# Editing an antibody Fv against a nuclear transport factor 2 family protein

The starting design was an antibody Fv set against a largely acidic face of its target, a nuclear transport factor 2 family protein. Heavy CDR-H1 and CDR-H2 covered hydrophobic patches, while basic residues from both chains met the target's carboxylates.

Target sequence: MSSTEDVLDHHLDAFGAQDMEENLKDYGEDSVLITHSDVFRGIDEIEGAFEAFFEEFDHSDTELSVDRKVIEGDVAYITWNAETPENVYEFATDTFLIRDGAIETQTLGAVVSPKD

Starting design: VH: EVQLQESGPSLVKPSQTLSLTCSVTGDSIRFQGWSWIRKFPGNKLEYMGYIDVLGTTNYHPSLKSRISITRDTSKNQYYLQLNSVTTEDTATYYCASKNGRVWGAGTTVTVSS VL: DIVLTQSPATLSVTPGDSVSLSCRASQSVKGRLHWYQQKSHESPRLLIKYASTLESGIPSRFSGSGSGTDFTLSINSVETEDFGMYFCQQTLNGLYTFGGGTKLEIK

Predicted structure:
């Protein structure tokens, strides 16, 4: 199992458990998270972004499925879908550049529809 | 310490668009969701909608055809637009964090000829 | 829409009394029910989140209970600073709604 896949799997486990302390271990001080609406630079901003994500996803009614996982060298790629109390994530994708055991750059794109 | 302040007109004519700004200081708007709530005469609160950290908006069904909530992260502001107002839109308008922990002081808007 | 019905509409009490305010939902909101206070000339203030969790900085004389459709805010030994409006709010399914409010006033 590659160190790239180990870091990805740890990230998925930490997010699934809503464990911020474990989640942040996968990031470095200068890591970057790029979403379709913003760029979070450095571990403090990334923590702020994940506080918001955990607030939405940390609920017993949340359903989250990873549909595809691809590892190519230093790059990890996933697609996923989810339903939270507030939104349907019809299609979402993340790409991770993982170097030296840490996520250096992560991208996130999603098609999100509010529930009504 | 996070602080929110509403700004905009206090008087709007029927059929016009109501536009309000929420200015946020003490933290970046990028890290949580933000909402607009209004209080009608008679002490009734209505949750108008919110915008989240990914830019997703959720609106009260009765307002969906005429409401827009947007944000400008570079100015640390978010906005309410309410089109085609009537006298029934007369209310005190609040901006607030989506989790309800921080509120602005509110701004009273009267819709009248 | 999920309708929240608060009762009583007005509750007149003497400081030192203990009171309970009711919020009933038209359908289950599970545990996603929150309580706010609004005093005269102030913005709403979050008191209780998720039915029973006391918000940081709120006095322990406030407590919340209930689940599903029936919720209660309790104030043990009302103080003069507690008079004002109390609203419940539900946050199930992204469509948030408020109850009609209960006015707590001095007798």
């Amino acid at each position: 199992m590659s160190s790239t896949e180990d870091v990805l799997d740890h990230h998925l486990d930490a997010f699934g458990a809503q464990d911020m302390e474990e989640n942040l271990k996968d990031y470095g001080e200068d890591s970057v998270l790029i979403t379709h609406s913003d760029v979070f630079r450095g571990i403090d901003e990334i923590e702020g972004a994940f506080e918001a994500f955990f607030e939405e996803f940390d609920h017993s009614d949340t359903e989250l499925s990873v549909d595809r996982k691809v590892i190519e060298g230093d790059v990890a790629y996933i697609t996923w879908n989810a339903e939270t109390p507030e939104n349907v994530y019809e299609f979402a994708t993340d790409t991770f550049l993982i170097r030296d055991g840490a996520i250096e750059t992560q991208t996130l794109g999603a098609v999100v529809s509010p529930k009504d | 310490e996070v602080q929110l302040q509403e700004s905009g007109p206090s008087l709007v004519k029927p059929s016009q668009t109501l536009s309000l700004t929420c200015s946020v200081t003490g933290d970046s708007i990028r890290f949580q969701g933000w909402s607009w709530i209004r209080k009608f005469p008679g002490n009734k609160l209505e949750y108008m909608g919110y915008i989240d950290v990914l830019g997703t908006t959720n609106y009260h069904p009765s307002l969906k055809s005429r409401i827009s909530i947007t944000r400008d992260t570079s100015k640390n502001q978010y906005y309410l637009q309410l089109n085609s107002v009537t006298t029934e839109d007369t209310a005190t308008y609040y901006c607030a964090s989506k989790n309800g922990r921080v509120w602005g002081a509110g701004t009273t808007v009267t819709v009248s000829s | 829409d999920i309708v929240l019905t608060q009762s009583p509409a007005t509750l007149s009490v003497t400081p030192g009394d203990s009171v309970s305010l009711s919020c009933r939902a038209s359908q289950s909101v599970k545990g996603r029910l929150h309580w706010y206070q609004q005093k005269s000339h102030e913005s709403p203030r979050l008191l209780i989140k998720y039915a029973s969790t006391l918000e940081s900085g709120i006095p322990s004389r406030f407590s919340g209970s209930g689940s599903g459709t029936d919720f209660t805010l309790s104030i043990n030994s009302v103080e003069t600073e507690d008079f004002g409006m109390y609203f419940c709010q539900q946050t199930l399914n992204g469509l948030y709604t408020f109850g009609g409010g209960t006015k707590l006033e001095i007798k």

Every structure and outcome here is a computed prediction, with no binding measurement behind it. Numbering runs sequentially along each chain. Each edit was made on the reference, meaning the best design so far.

## 1. Heavy Phe31→Thr

Heavy Phe31, in CDR-H1, rested against target Phe40, Glu45 and Gly48. With threonine there, binding was predicted to be far poorer. No reliable pose emerged, possibly because a small polar side chain could not cover the ring's patch.

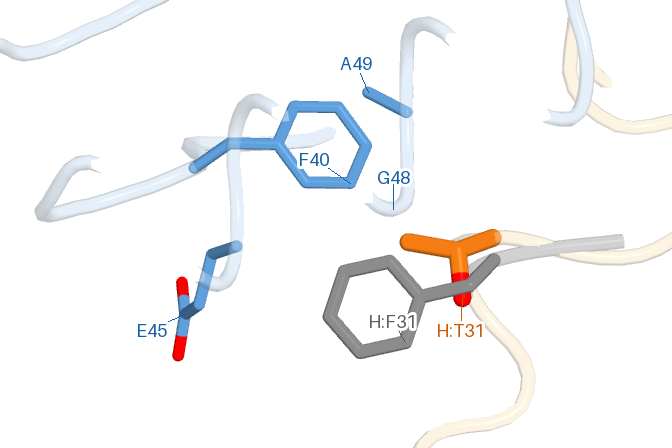
Heavy Phe31→Thr, with the old side chain gray, the new one orange, and target Phe40, Glu45 and Gly48 blue. Dashes in these pictures mark polar contacts in a single prediction; the text counts only contacts that most of the models share.

## 2. Heavy Leu54→Ile

In CDR-H2, heavy Leu54 touched target Thr35, His36 and Phe53, and its backbone hydrogen-bonded to His36 and Ser37. Our model suggested that isoleucine severely hindered recognition. The Fv's placement became uncertain; branching nearer the backbone may have disturbed that close fit.

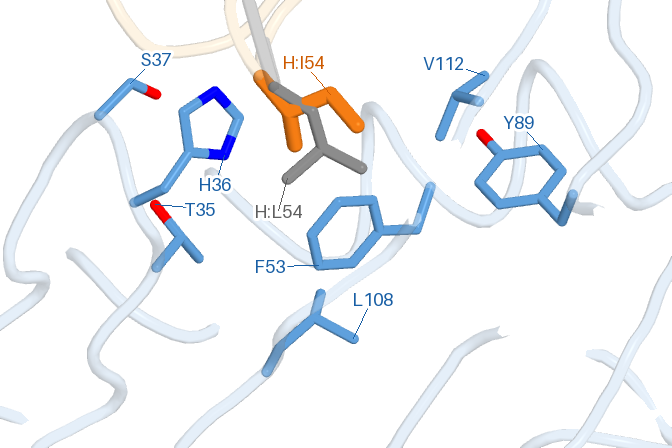
Heavy Leu54→Ile beside target Thr35, His36, Ser37 and Phe53.

## 3. Heavy Phe31→Ile

Isoleucine replaced the ring lying on target Phe40, Glu45 and Gly48. Carrying this edit, the modelled complex appeared much less stable than the reference. Its contacts could not be trusted, but the result implied that hydrophobicity alone was insufficient here.

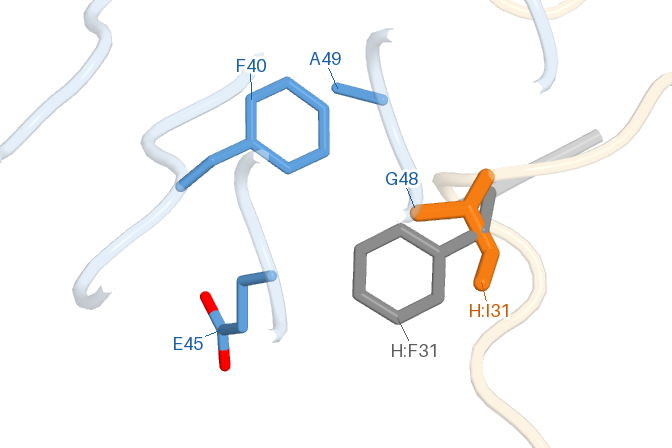
Heavy Phe31→Ile near target Phe40, Glu45 and Gly48.

## 4. Heavy Leu54→Val

Valine shortened the side chain that met target Thr35, His36 and Phe53. Binding was expected to be much weaker, and no dependable arrangement was found. Valine shares isoleucine's early branch and probably also lacked leucine's reach.

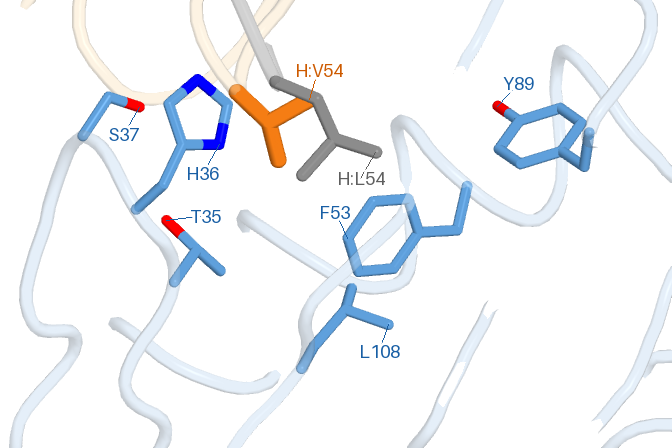
Heavy Leu54→Val with target Thr35, His36 and Phe53.

## 5. Heavy Leu54→Lys

This edit put a flexible, charged chain where leucine contacted target Thr35, His36 and Phe53. The model indicated greatly impaired recognition and left the pose unresolved. Lysine is unbranched, so its problem may instead have been placing a charge against nonpolar surface.

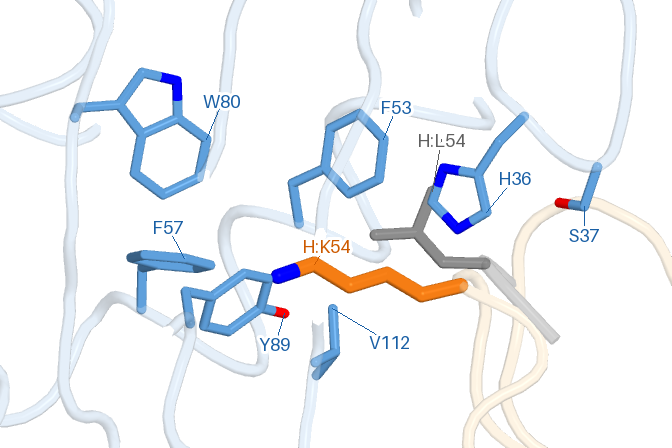
Heavy Leu54→Lys among target His36, Phe53, Trp80 and Tyr89.

## 6. Heavy Asn58→Ile

Heavy Asn58, in CDR-H2, lay against target Pro114 and hydrogen-bonded to the Lys115 backbone. With isoleucine, the computed complex looked less stable than the reference.

Isoleucine touched target Ser113 and Pro114, but its side chain could not hydrogen-bond. Heavy Tyr50 switched from target Glu86 to Asn87, heavy Leu54 traded target His36 for Leu108, and heavy Lys64 lost its salt bridge to target Asp116. The polar losses probably outweighed the new packing.

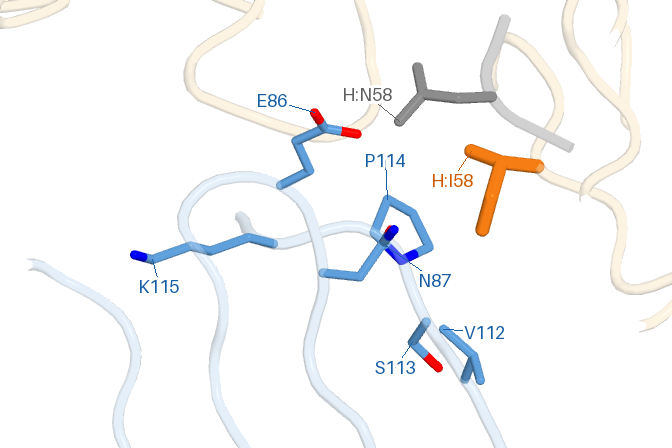
Heavy Asn58→Ile beside target Ser113, Pro114 and Lys115.

## 7. Heavy Phe31→Arg

Arginine brought a positive charge to the ring's site on target Phe40, Glu45 and Gly48. Predicted binding was far poorer, without a credible pose. Any attraction to Glu45 apparently could not replace the ring's packing.

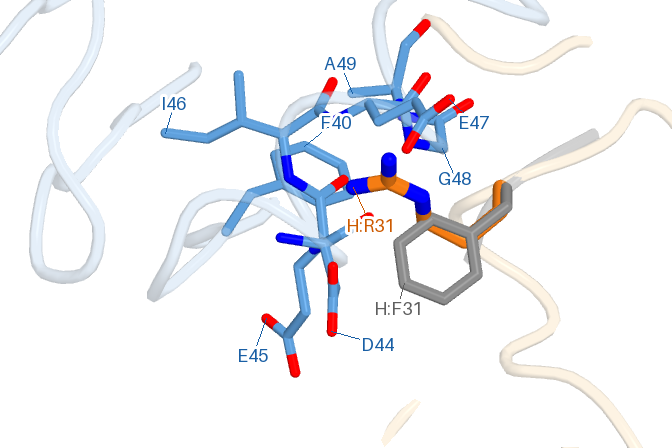
Heavy Phe31→Arg near target Phe40, Asp44, Glu45 and Glu47.

## 8. Heavy Arg30→Tyr

Heavy Arg30, in CDR-H1, lay along target Asp38 and Phe40, formed salt bridges with Asp38 and Glu45, and hydrogen-bonded to the Val39 backbone. Our model suggested that tyrosine sharply reduced recognition. The Fv could not be placed reliably, plausibly because a neutral ring left those acids without a countercharge.

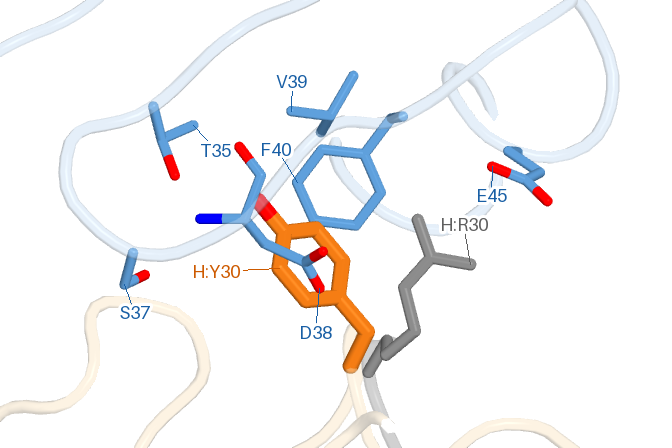
Heavy Arg30→Tyr with target Asp38, Val39, Phe40 and Glu45.

## 9. Light Arg32→Lys

Light Arg32, in CDR-L1, contacted target His59 and Pro85 and formed a salt bridge with Glu86. Carrying lysine, the predicted complex appeared far less stable than the reference, and its geometry was uncertain. Since the charge was preserved, arginine's reach or flat guanidinium group probably mattered.

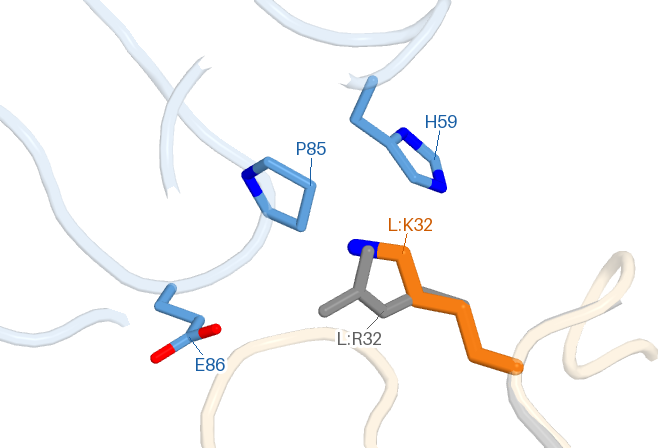
Light Arg32→Lys beside target His59, Pro85 and Glu86.

## 10. Heavy Phe31→Gln

Glutamine offered a neutral amide in place of the ring touching target Phe40, Glu45 and Gly48. Binding was expected to be much poorer, and no convincing pose resulted. Together with threonine, isoleucine and arginine, this pointed to a need for a broad aromatic face, which can lie close to a helix at a glycine.

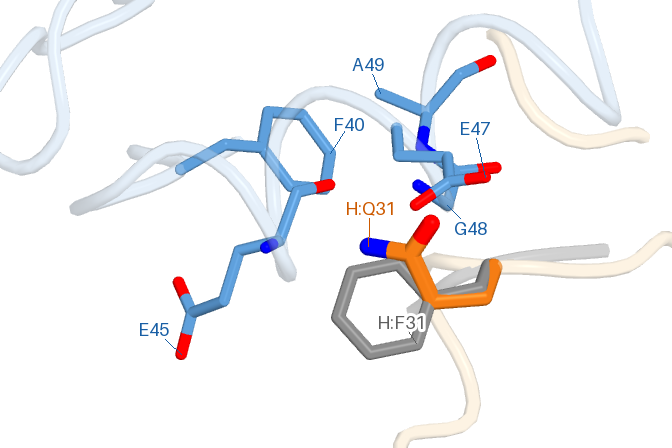
Heavy Phe31→Gln near target Phe40, Glu45 and Gly48.

## 11. Light Leu92→Tyr

Light Leu92, in CDR-L3, grazed target Pro85. The model suggested that tyrosine enhanced recognition, and this design became the reference.

Tyrosine settled against target His59 and hydrogen-bonded to Asp61. Light Arg32 gained a hydrogen bond to the target Asp58 backbone, while light Asn93 lost its backbone bond to target Pro85. Heavy Asn58 switched from target Lys115 to Asn87, and heavy Arg71 took over the salt bridge to target Asp38 from heavy Arg30. The gain likely came from a ring and hydroxyl engaging a polar loop that leucine had left unused.

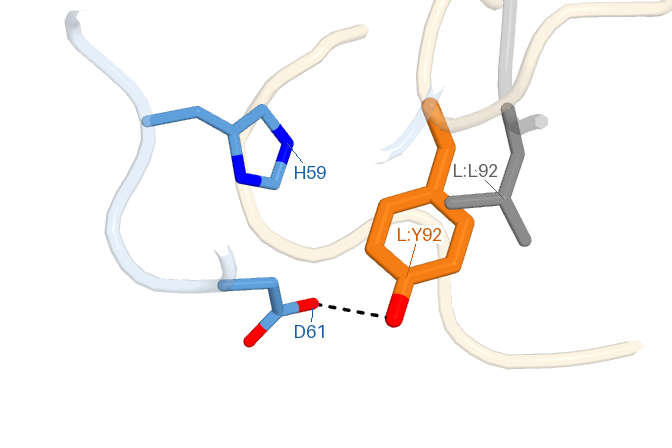
Light Leu92→Tyr with target His59 and Asp61.

## 12. Heavy Lys98→Arg

Heavy Lys98, in CDR-H3, formed a salt bridge with target Glu86. With arginine, the modelled complex seemed much less stable than the new reference and had no well-defined pose. The bulkier tip may not have fitted around Glu86, which heavy Tyr50 and light Tyr96 also engaged.

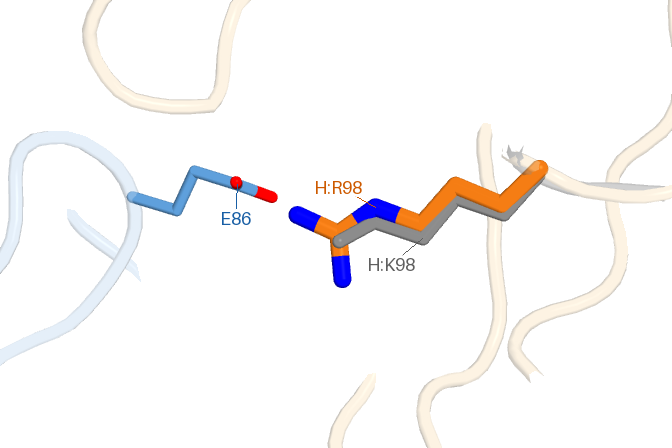
Heavy Lys98→Arg beside target Glu86.

## 13. Heavy Asn58→Ile

With light Tyr92 present, heavy Asn58 hydrogen-bonded to target Asn87 and touched Pro114. Isoleucine in this setting was predicted to weaken binding.

It again met target Ser113 and Pro114, with the same partner changes at heavy Tyr50 and Leu54 and the same lost salt bridge at heavy Lys64. Heavy Arg30 regained its bridge to target Asp38, but this apparently did not offset losing the amide.

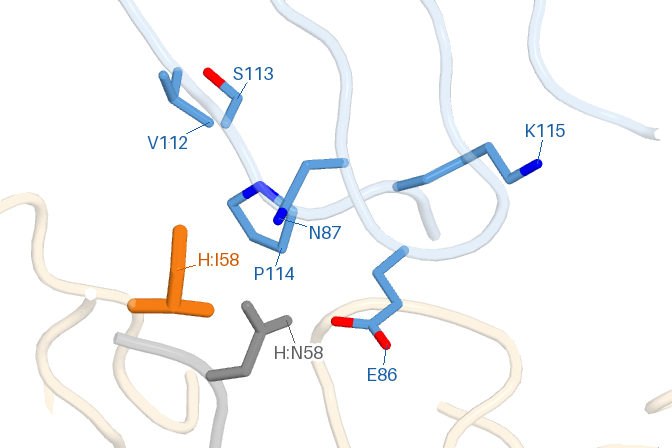
Heavy Asn58→Ile near target Asn87, Ser113 and Pro114.

## 14. Heavy Asp52→Lys

Heavy Asp52, in CDR-H2, sat near the like-charged target Glu56, and lysine reversed its charge. Our model suggested that this strongly hindered recognition, yielding no trustworthy pose. The contacts did not explain the result, though aspartate may have supported the loop's shape.

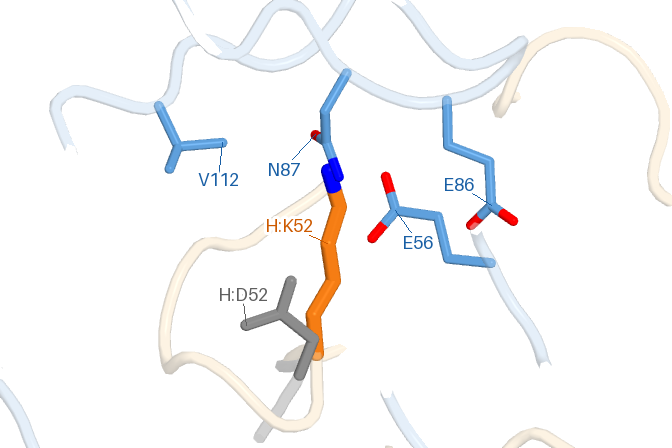
Heavy Asp52→Lys with target Glu56, Glu86 and Asn87.

## 15. Heavy Arg30→Lys

In the reference, heavy Arg30 touched target Asp38 and Phe40, hydrogen-bonded to the Val39 backbone and paired with Glu45. Carrying lysine, the computed complex appeared more stable, and the edit was kept.

Lysine preserved all those contacts. New hydrogen bonds joined heavy Thr73 to target Asp38, light Lys30 to target Ser60, and the light Tyr92 backbone to target His59. Unlike tyrosine, lysine retained the charge, and its smaller tip perhaps let the interface settle more closely.

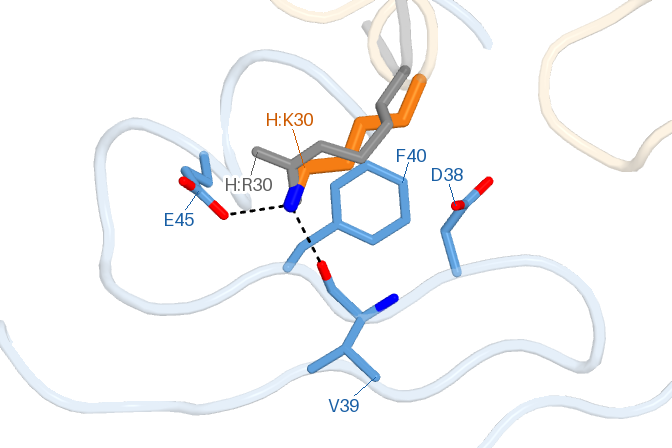
Heavy Arg30→Lys beside target Asp38, Val39, Phe40 and Glu45.

## The final design

The best design carried light Leu92→Tyr/heavy Arg30→Lys. It was predicted to bind far better than the start, and its interface was modelled with confidence.

Final sequence: VH: EVQLQESGPSLVKPSQTLSLTCSVTGDSIKFQGWSWIRKFPGNKLEYMGYIDVLGTTNYHPSLKSRISITRDTSKNQYYLQLNSVTTEDTATYYCASKNGRVWGAGTTVTVSS VL: DIVLTQSPATLSVTPGDSVSLSCRASQSVKGRLHWYQQKSHESPRLLIKYASTLESGIPSRFSGSGSGTDFTLSINSVETEDFGMYFCQQTYNGLYTFGGGTKLEIK

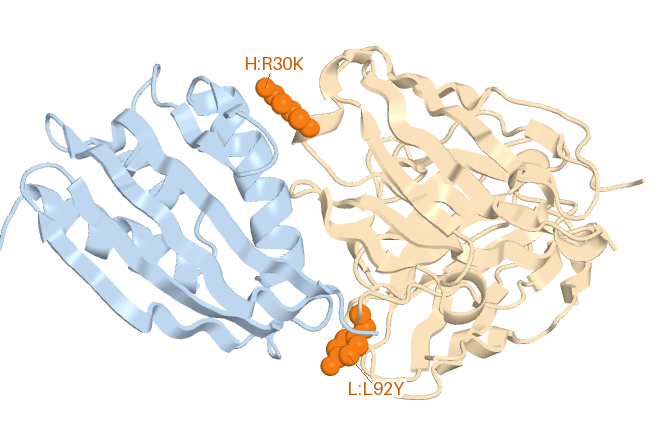
The final complex, with the target pale blue, the binder pale orange, and heavy Lys30 and light Tyr92 as orange spheres.

## What this target wants

The predictions favored closely fitted hydrophobic anchors: phenylalanine at heavy 31 against target Phe40 and Gly48, and leucine at heavy 54 against target Thr35, His36 and Phe53. Around them, they favored specific positive side chains: lysine at heavy 30 for target Glu45, lysine at heavy 98 for target Glu86, and arginine at light 32, which ended against target His59 and bonded to the Glu55 and Asp58 backbones. The target's polar loops were best served by tyrosine at light 92 and asparagine at heavy 58.

The predictions argued against nonaromatic residues at heavy 31, early branching or a positive charge at heavy 54, a neutral ring at heavy 30, isoleucine at heavy 58 and charge reversal at heavy 52. They also warned against treating lysine and arginine as interchangeable, since each site tested had its own preference.